# Nanobody edits against rare lipoprotein A

The target is rare lipoprotein A from Enterobacterales.

Target sequence: MSAPAAAASGRFVVQVGAVSDQTRAQQYQQRLSQQFSVPGRVIQNGAVWRIQLGPFASKAEASALQQRLQTEAQLQSFIASAQ

Starting nanobody and first reference, numbered sequentially rather than by an antibody scheme: QVQLQESGGGLVQTGGSLRLSCKASGRTDDILRMAWSRQAPGKQREFVASIQFFNDSTYYSGSVKGRFTVSRDNAKETVYLQMNDLKPEDSAVYYCAAGDPSSIGPKPEDFPYWGRGTQVTVSS

The predicted pose of the binder on its target:
């Protein structure tokens, strides 16, 4: 785990999915990170684990990944704050 | 494992409508998307439509966009394909497929789970 990047309000993640099992969420996140050459994480939100890619320093970088996800994998996503 | 069962196929006249259903059972809590594909005699199976479970985002092949609608029953792991303005070239066996964390891509060969199919026949 690297040191925290810029302040949370200045960082962006791309959220792609959510599943109830942490191990399955990590499997999907790791496959996405490898295919798209980006870091990622899973984060718990109630009963589900959110699958996120990033973080990115700018919204433009997050949007570029979002477009690649749509074009290469037919996956819609949304951009959220990294905090 | 996941089992998929399609229903709702049948014979319909050109311009008519049908609604297909696909019920998923088994270990359904890992399903990330479901899709419809179709195969006419002598042709390769082709993508029709899909729905992403995370956000209910939908995708359509160009040949069906504007005429078909895919939707989901959130409570029952059931996906529907509403087919309007049907044409003879829509005649095919329609297959339901499901994707889980083991696959990312949208192509038919990327989905690990498939139903047995339901026949749709559109007459002139």
């Amino acid at each position: 785990m690297s040191a925290p990047a810029a302040a949370a309000s200045g960082r962006f993640v791309v959220q792609v999915g959510a599943v109830s099992d942490q191990t399955r969420a990590q499997q999907y996140q790791q496959r996405l990170s490898q295919q798209f050459s980006v870091p990622g994480r899973v984060i718990q939100n109630g009963a589900v684990w959110r699958i996120q890619l990033g973080p990115f320093a700018s919204k433009a970088e997050a949007s570029a990944l979002q477009q690649r996800l749509q074009t290469e994998a037919q996956l819609q996503s949304f951009i959220a704050s990294a905090q | 494992q996941v089992q998929l069962q399609e229903s709702g196929g049948g014979l319909v006249q050109t311009g008519g409508s049908l609604r297909l259903s696909c019920k998923a059972s088994g270990r359904t809590d890992d399903i990330l998307r479901m899709a419809w594909s179709r195969q006419a005699p002598g042709k390769q199976r082709e993508f029709v439509a899909s729905i992403q479970f995370f956000n209910d985002s939908t995708y359509y092949s160009g040949s069906v966009k504007g005429r078909f609608t895919v939707s989901r029953d959130n409570a029952k792991e059931t996906v529907y394909l509403q087919m309007n303005d049907l044409k003879p070239e829509d005649s095919a066996v329609y297959y339901c497929a499901a994707g889980d964390p083991s696959s990312i891509g949208p192509k038919p060969e990327d989905f690990p789970y498939w139903g047995r199919g339901t026949q749709v026949t559109v007459s002139s």

All structures and effects are computed, not measured, and each outcome comes from comparing predicted interfaces.

## Variant 1

Changing binder Leu32 to Phe in CDR1 and Gln52 to Asn in CDR2 is predicted to impair binding. In the reference, Leu32 rests against target Val19 and Tyr28, while Gln52 hydrogen bonds to the backbone of target Val16 and Gln76. The variant has no reliable modelled placement, so its contacts cannot explain the loss.

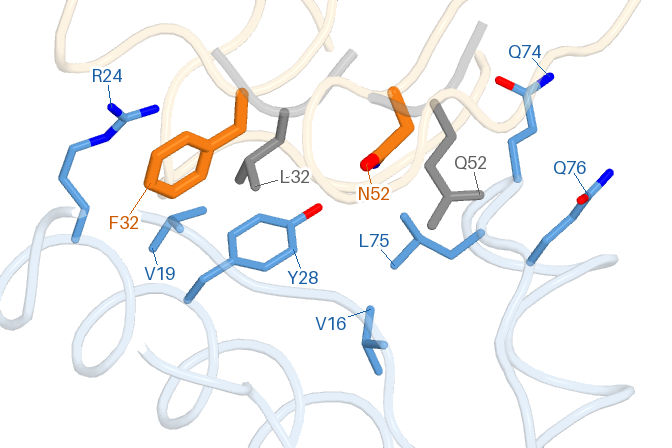
Leu32 to Phe and Gln52 to Asn near target Val16, Val19, Tyr28 and Gln76, with old side chains gray, new ones orange and target residues blue. Here and below, any dashes link polar atoms that lie close in one sampled model; some don't hold up in repeat predictions, and the text doesn't count them.

## Variant 2

Phe54 to Ser with Asn55 to Leu, both in CDR2, is computed to be unfavorable. Phe54 covers target Gln15, Val16, Gly17 and Phe78, whereas serine only grazes Val16 and Gly17. Leu55 gains packing against target Gln76 and Phe78, apparently too little to replace the ring.

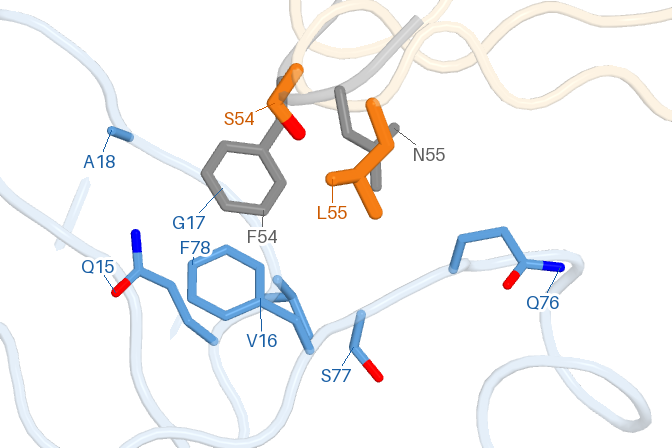
Phe54 to Ser and Asn55 to Leu beside target Val16, Gly17, Gln76 and Phe78.

## Variant 3

In CDR3, Pro101 to Met and Ile104 to Met are predicted to destabilize the complex greatly. Pro101 originally meets target Arg24 and Tyr28, and Ile104 meets target Arg31, Leu32 and Gln35. No dependable pose emerges, perhaps because two flexible side chains hold the loop less firmly against this helix.

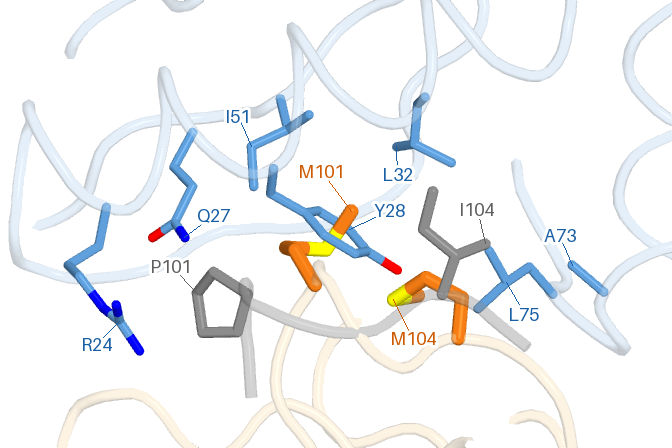
Pro101 to Met and Ile104 to Met, overlaid on the reference pose near target Arg24, Tyr28 and Leu32.

## Variant 4

With Leu32 to Trp and Pro101 to Tyr, predicted binding is sharply reduced. Both original residues touch target Tyr28. Two large rings may crowd that shared spot, but the variant's placement is too uncertain to tell.

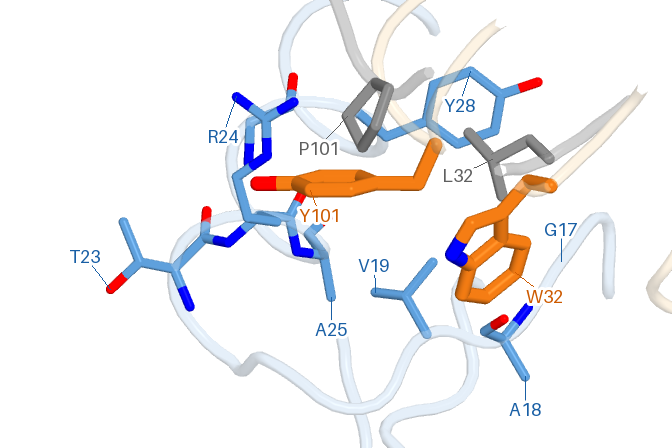
Leu32 to Trp and Pro101 to Tyr, laid onto the reference pose by target Val19, Arg24 and Tyr28.

## Variant 5

Asp30 to Pro in CDR1 and Ser103 to Pro in CDR3 are computed to be highly unfavorable. Asp30 forms a salt bridge with target Arg24, while Ser103 only brushes target Tyr28. Proline removes that charge and restricts the backbone, and either effect could contribute to the lack of a convincing pose.

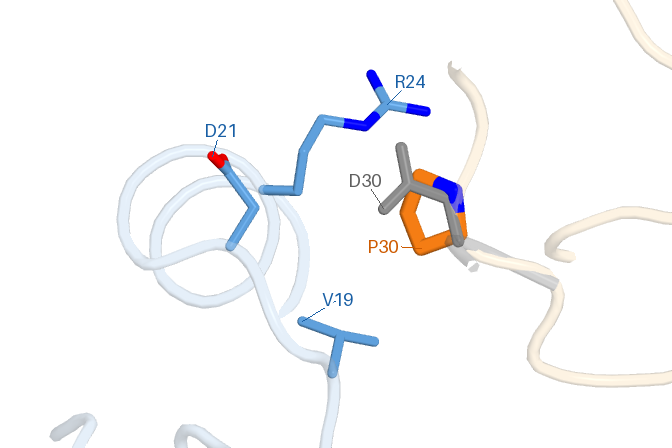
Asp30 to Pro, superimposed on the reference pose near target Val19, Asp21 and Arg24.

## Variant 6

Together, Leu32 to Met, Ser102 to Gln and Ser103 to Leu are predicted to impair binding severely. The edits replace the leucine lying on target Val19 and Tyr28 and enlarge two serines that scarcely reach the target helix. The new interface is unresolved, leaving the cause open.

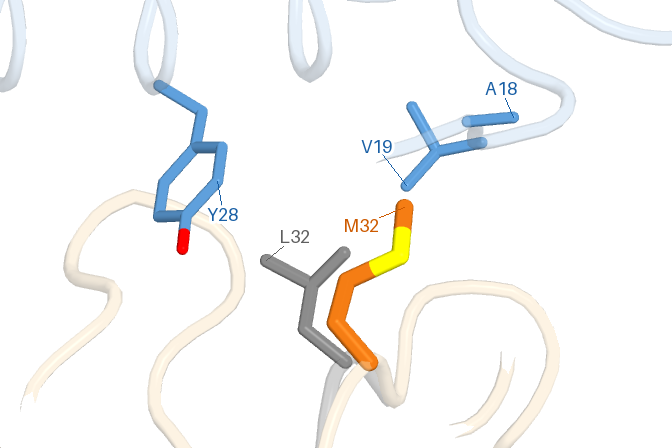
Leu32 to Met, overlaid on the reference pose beside target Ala18, Val19 and Tyr28.

## Variant 7

Predicted binding is greatly reduced by Phe54 to Gln, Tyr59 to Ser and Pro101 to Leu. CDR2 gives up the ring on target Val16 and Phe78, plus the tyrosine that lies against target Gln74 and hydrogen bonds to Gln76. Losing this aromatic surface is a plausible cause, though the variant cannot be placed reliably and the CDR3 edit is not isolated.

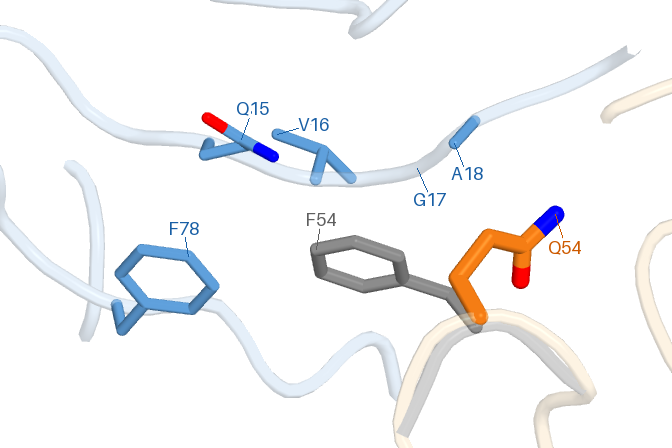
Phe54 to Gln, laid onto the reference pose near target Gln15, Val16 and Phe78.

## Variant 8

Asp29 to Asn in CDR1 and Ser50 to Gly in CDR2 are predicted to destabilize the complex strongly. In the reference, Asp29 hydrogen bonds to target Ser20, and Ser50 skims target Gln74. The variant has no trustworthy pose, and these modest contacts do not explain so large an effect.

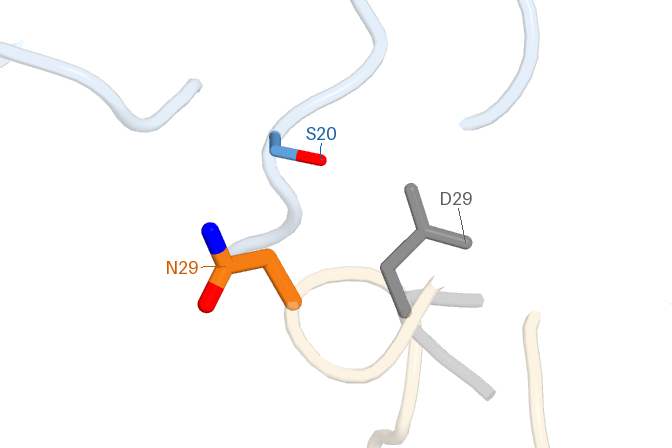
Asp29 to Asn beside target Ser20.

## Variant 9

Combining Ser57 to Gly with Asp100 to Lys is computed to be very unfavorable. Ser57 in CDR2 sits against target Gln76, and Asp100 in CDR3 makes a salt bridge with target Arg24. Lysine probably turns that attraction into repulsion, although no reliable structure confirms this. The starting design remains the reference.

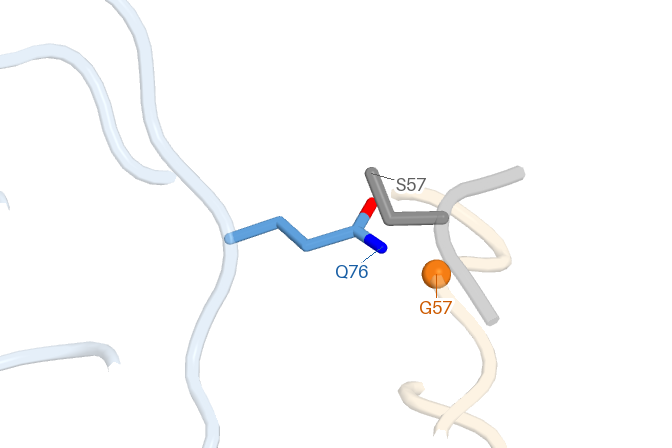
Ser57 to Gly next to target Gln76.

## Variant 10

Leu32 to Phe, Phe54 to Ile and Pro101 to Leu are predicted to improve binding, and all three enter the reference. The binder shifts on the target. Phe32 lies against target Tyr28, and Ile54 fits a hydrophobic patch of target Val16, Tyr28 and Ile51. Leu101 contacts target Gln27 and Arg31, with a hydrogen bond from its backbone to Arg31. Asp30 loses its salt bridge to target Arg24, which now bonds to the backbone of binder Asp29 and Ile31.

Phe32 and Leu101 also appear in the unfavorable variants 1 and 7, respectively, which suggests that their value depends on the accompanying edits.

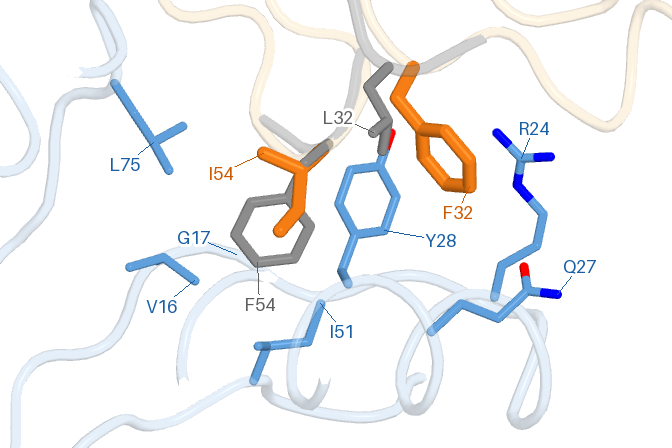
Phe54 to Ile and Leu32 to Phe near target Val16, Tyr28 and Ile51, with the old binder laid onto the new pose.

## Variant 11

Ser57 to Leu and Leu101 to Ile are predicted to impair binding markedly. Ser57 lies against target Leu75 and Gln76 and bonds to the Gln76 backbone, but leucine lacks the hydroxyl and hardly makes contact. Ile101 only grazes target Arg31, so branching nearer the backbone may suit this helix surface poorly.

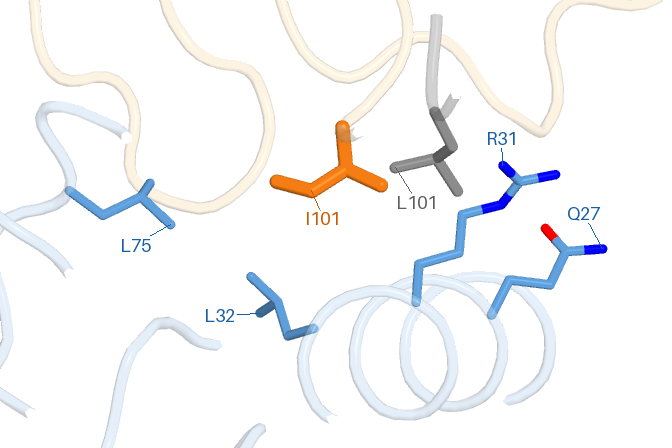
Leu101 to Ile near target Gln27 and Arg31.

## Variant 12

With Gln52 to Tyr and Leu101 to Gln, predicted binding is reduced. Tyr52 keeps the hydrogen bond to the backbone of target Ala73 and extends its packing from target Leu75 to Ala73 and Gln74. Gln101 retains target Arg31 but loses Gln27. The cost may lie in that loss, in the bulk at position 52, or both.

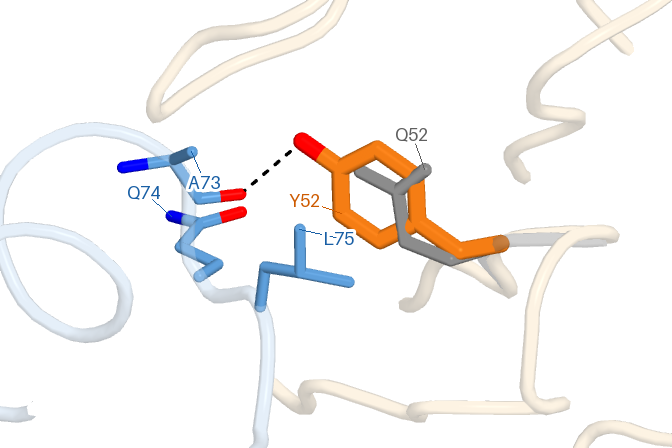
Gln52 to Tyr beside target Ala73, Gln74 and Leu75.

## Variant 13

The CDR3 edits Ser102 to Glu and Ser103 to Asp are computed to be unfavorable. Both serines just brush target Arg31. Glu102 gains a salt bridge to it, but Asp103 finds no lasting partner, and CDR2 loses contacts with target Gln74 and Gln76. The new charge pair apparently does not offset the other changes.

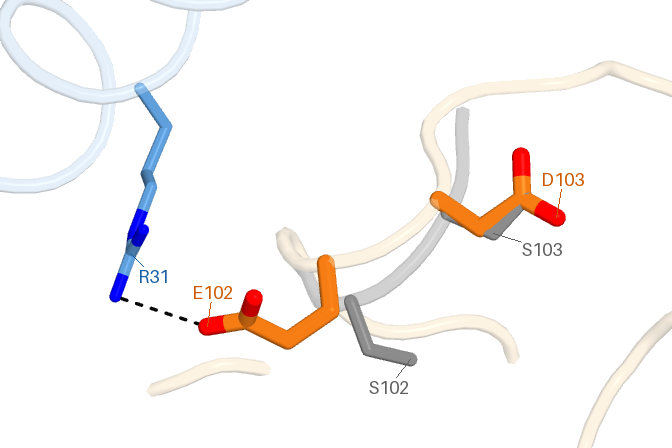
Ser102 to Glu and Ser103 to Asp with target Arg31.

## Variant 14

Gln52 to Phe and Ile104 to Phe are predicted to destabilize the complex. Both rings widen the packing, Phe52 to target Ala73 and Gln74 and Phe104 to target Leu32. However, position 52 loses its hydrogen bond to the target Ala73 backbone, and binder Ser50 loses its bond to target Gln74. Large rings may fit poorly here despite touching more of the target.

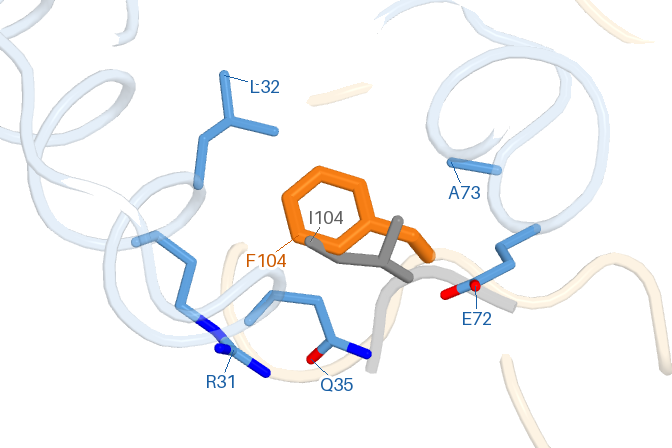
Ile104 to Phe among target Arg31, Leu32, Gln35 and Ala73.

## Variant 15

Asp29 to Ser in CDR1 and Gly99 to Gln in CDR3 are predicted to stabilize the complex, and both join the reference. Position 29 keeps its backbone hydrogen bond to target Arg24, and position 99 has no persistent target contact before or after.

The benefit may therefore be indirect. The binder's Ile31 backbone now bonds to target Tyr28, its Arg33 to the target Ala73 backbone, and its Ile54 backbone to that of target Ala18. Binder Ser50, Gln52 and Ser57 give up earlier hydrogen bonds.

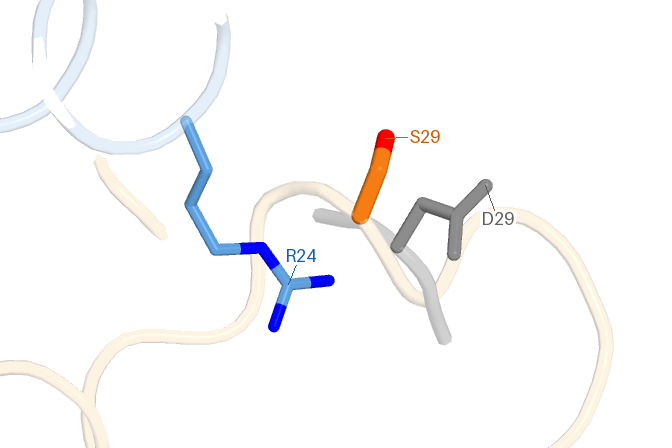
Asp29 to Ser beside target Arg24.

## Variant 16

Predicted binding is much reduced by Phe32 to Met and Ile54 to Leu. Met32 keeps target Tyr28 but no longer reaches Leu75. Leu54 still contacts target Val16, Tyr28 and Ile51, yet the backbone hydrogen bond with target Ala18 disappears. Both replacements are hydrophobic, so shape seems to matter in at least one of these places.

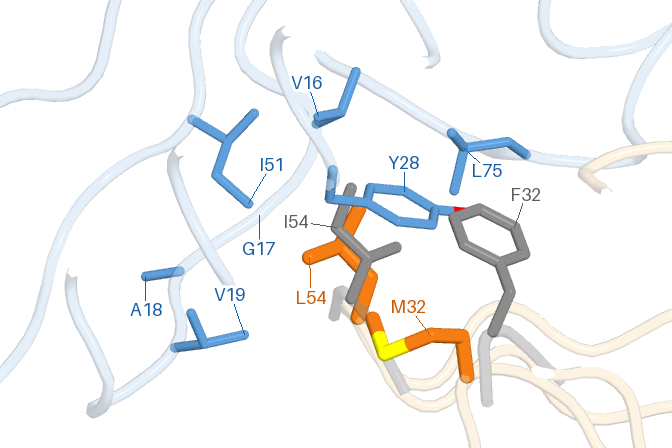
Phe32 to Met and Ile54 to Leu near target Ala18, Tyr28, Ile51 and Leu75.

## Variant 17

With Gln52 to Asn and Ser103 to Asn, predicted binding is improved, and this variant becomes the reference. Gln52 bonds to the target Gln74 backbone and lies against Leu75, whereas the shorter Asn52 merely grazes Leu75. Position 103 stays in marginal contact with target Arg31. These contacts do not explain the gain. Asn52 is also part of the unfavorable variant 1, so context may again matter.

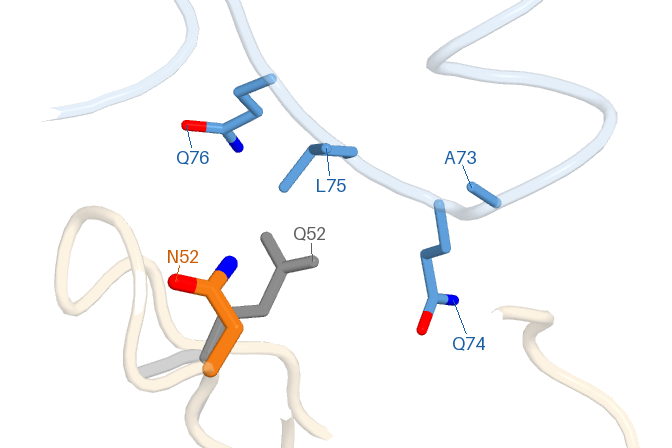
Gln52 to Asn alongside target Ala73, Gln74, Leu75 and Gln76.

## Variant 18

Phe32 to Thr and Ile104 to Ser are computed to be strongly unfavorable. Thr32 touches target Tyr28 but misses Leu75. Ile104 bonds to target Gln35 through its backbone; Ser104 also bonds to Gln35 and contacts target Arg31. New hydrogen bonds form in CDR2, but CDR1 loses bonds to target Arg24, Tyr28 and Gln74, possibly because the phenyl ring helps seat that loop.

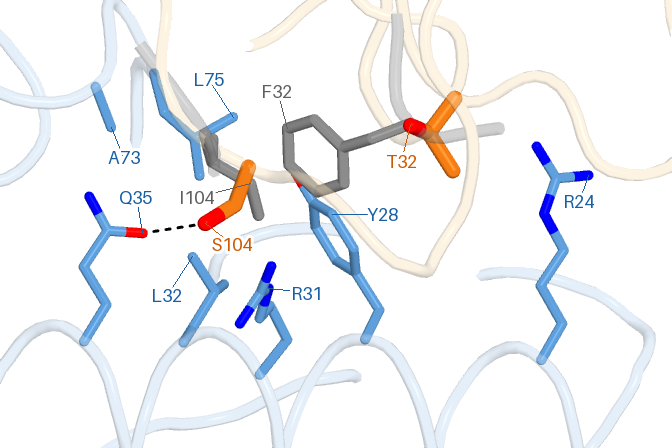
Phe32 to Thr and Ile104 to Ser near target Tyr28, Arg31, Gln35 and Leu75.

## Variant 19

Ser57 to Asn and Pro108 to Leu leave predicted binding essentially unchanged, and the reference stays. Position 57 trades a hydrogen bond with target Gln76 for packing against it. Position 108, in CDR3, makes no steady contact in either form.

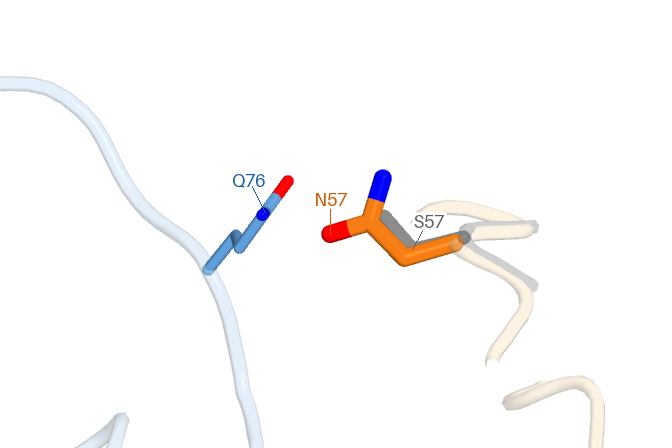
Ser57 to Asn next to target Gln76.

## What the predictions favor

The best design is variant 17, predicted to bind far better than the start and modelled with a confident interface. It carries Asp29 to Ser, Leu32 to Phe, Gln52 to Asn, Phe54 to Ile, Gly99 to Gln, Pro101 to Leu and Ser103 to Asn.

Final sequence: QVQLQESGGGLVQTGGSLRLSCKASGRTSDIFRMAWSRQAPGKQREFVASINFINDSTYYSGSVKGRFTVSRDNAKETVYLQMNDLKPEDSAVYYCAAQDLSNIGPKPEDFPYWGRGTQVTVSS

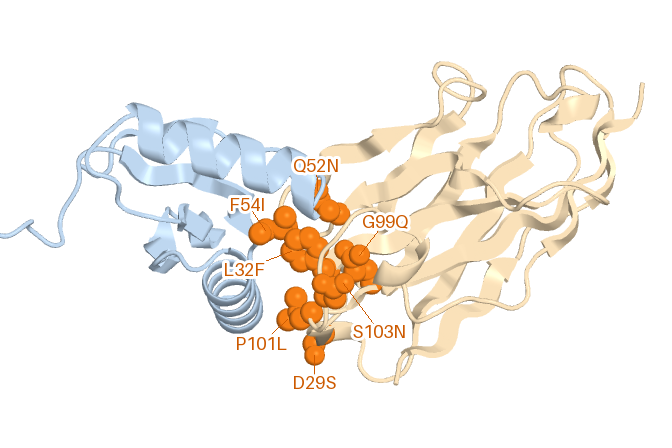
The final complex, with the target pale blue, the binder pale orange and side chains that differ from the start as orange spheres.

The predictions favor closely fitted hydrophobic side chains around target Tyr28. Binder Phe32 provides a ring that also reaches target Leu75, the beta-branched Ile54 meets target Val16 and Ile51, and Leu101 extends to target Gln27 and Arg31. Every variant combines edits, so these individual preferences are inferences.

Hydrogen bonds involving backbone surround this core. CDR1 engages target Arg24 and Tyr28, binder Ile54 pairs with target Ala18, and CDR3 engages target Arg31 and Gln35. Polar side chains on the binder complete the modelled interface: Arg33 bonds to the backbone of target Ala73 and Gln74, Asn55 bonds to that of target Val16 and Gln76, and framework Glu77 forms a salt bridge with target Arg24. Small polar residues suit binder positions 52 and 57.

In this pose, the predictions disfavor combinations that replace binder Phe32, Ile54 or Leu101, even with similar residues. They also disfavor those that put aromatic rings at 52 and 104 or acids at 102 and 103, despite the extra packing or salt bridge.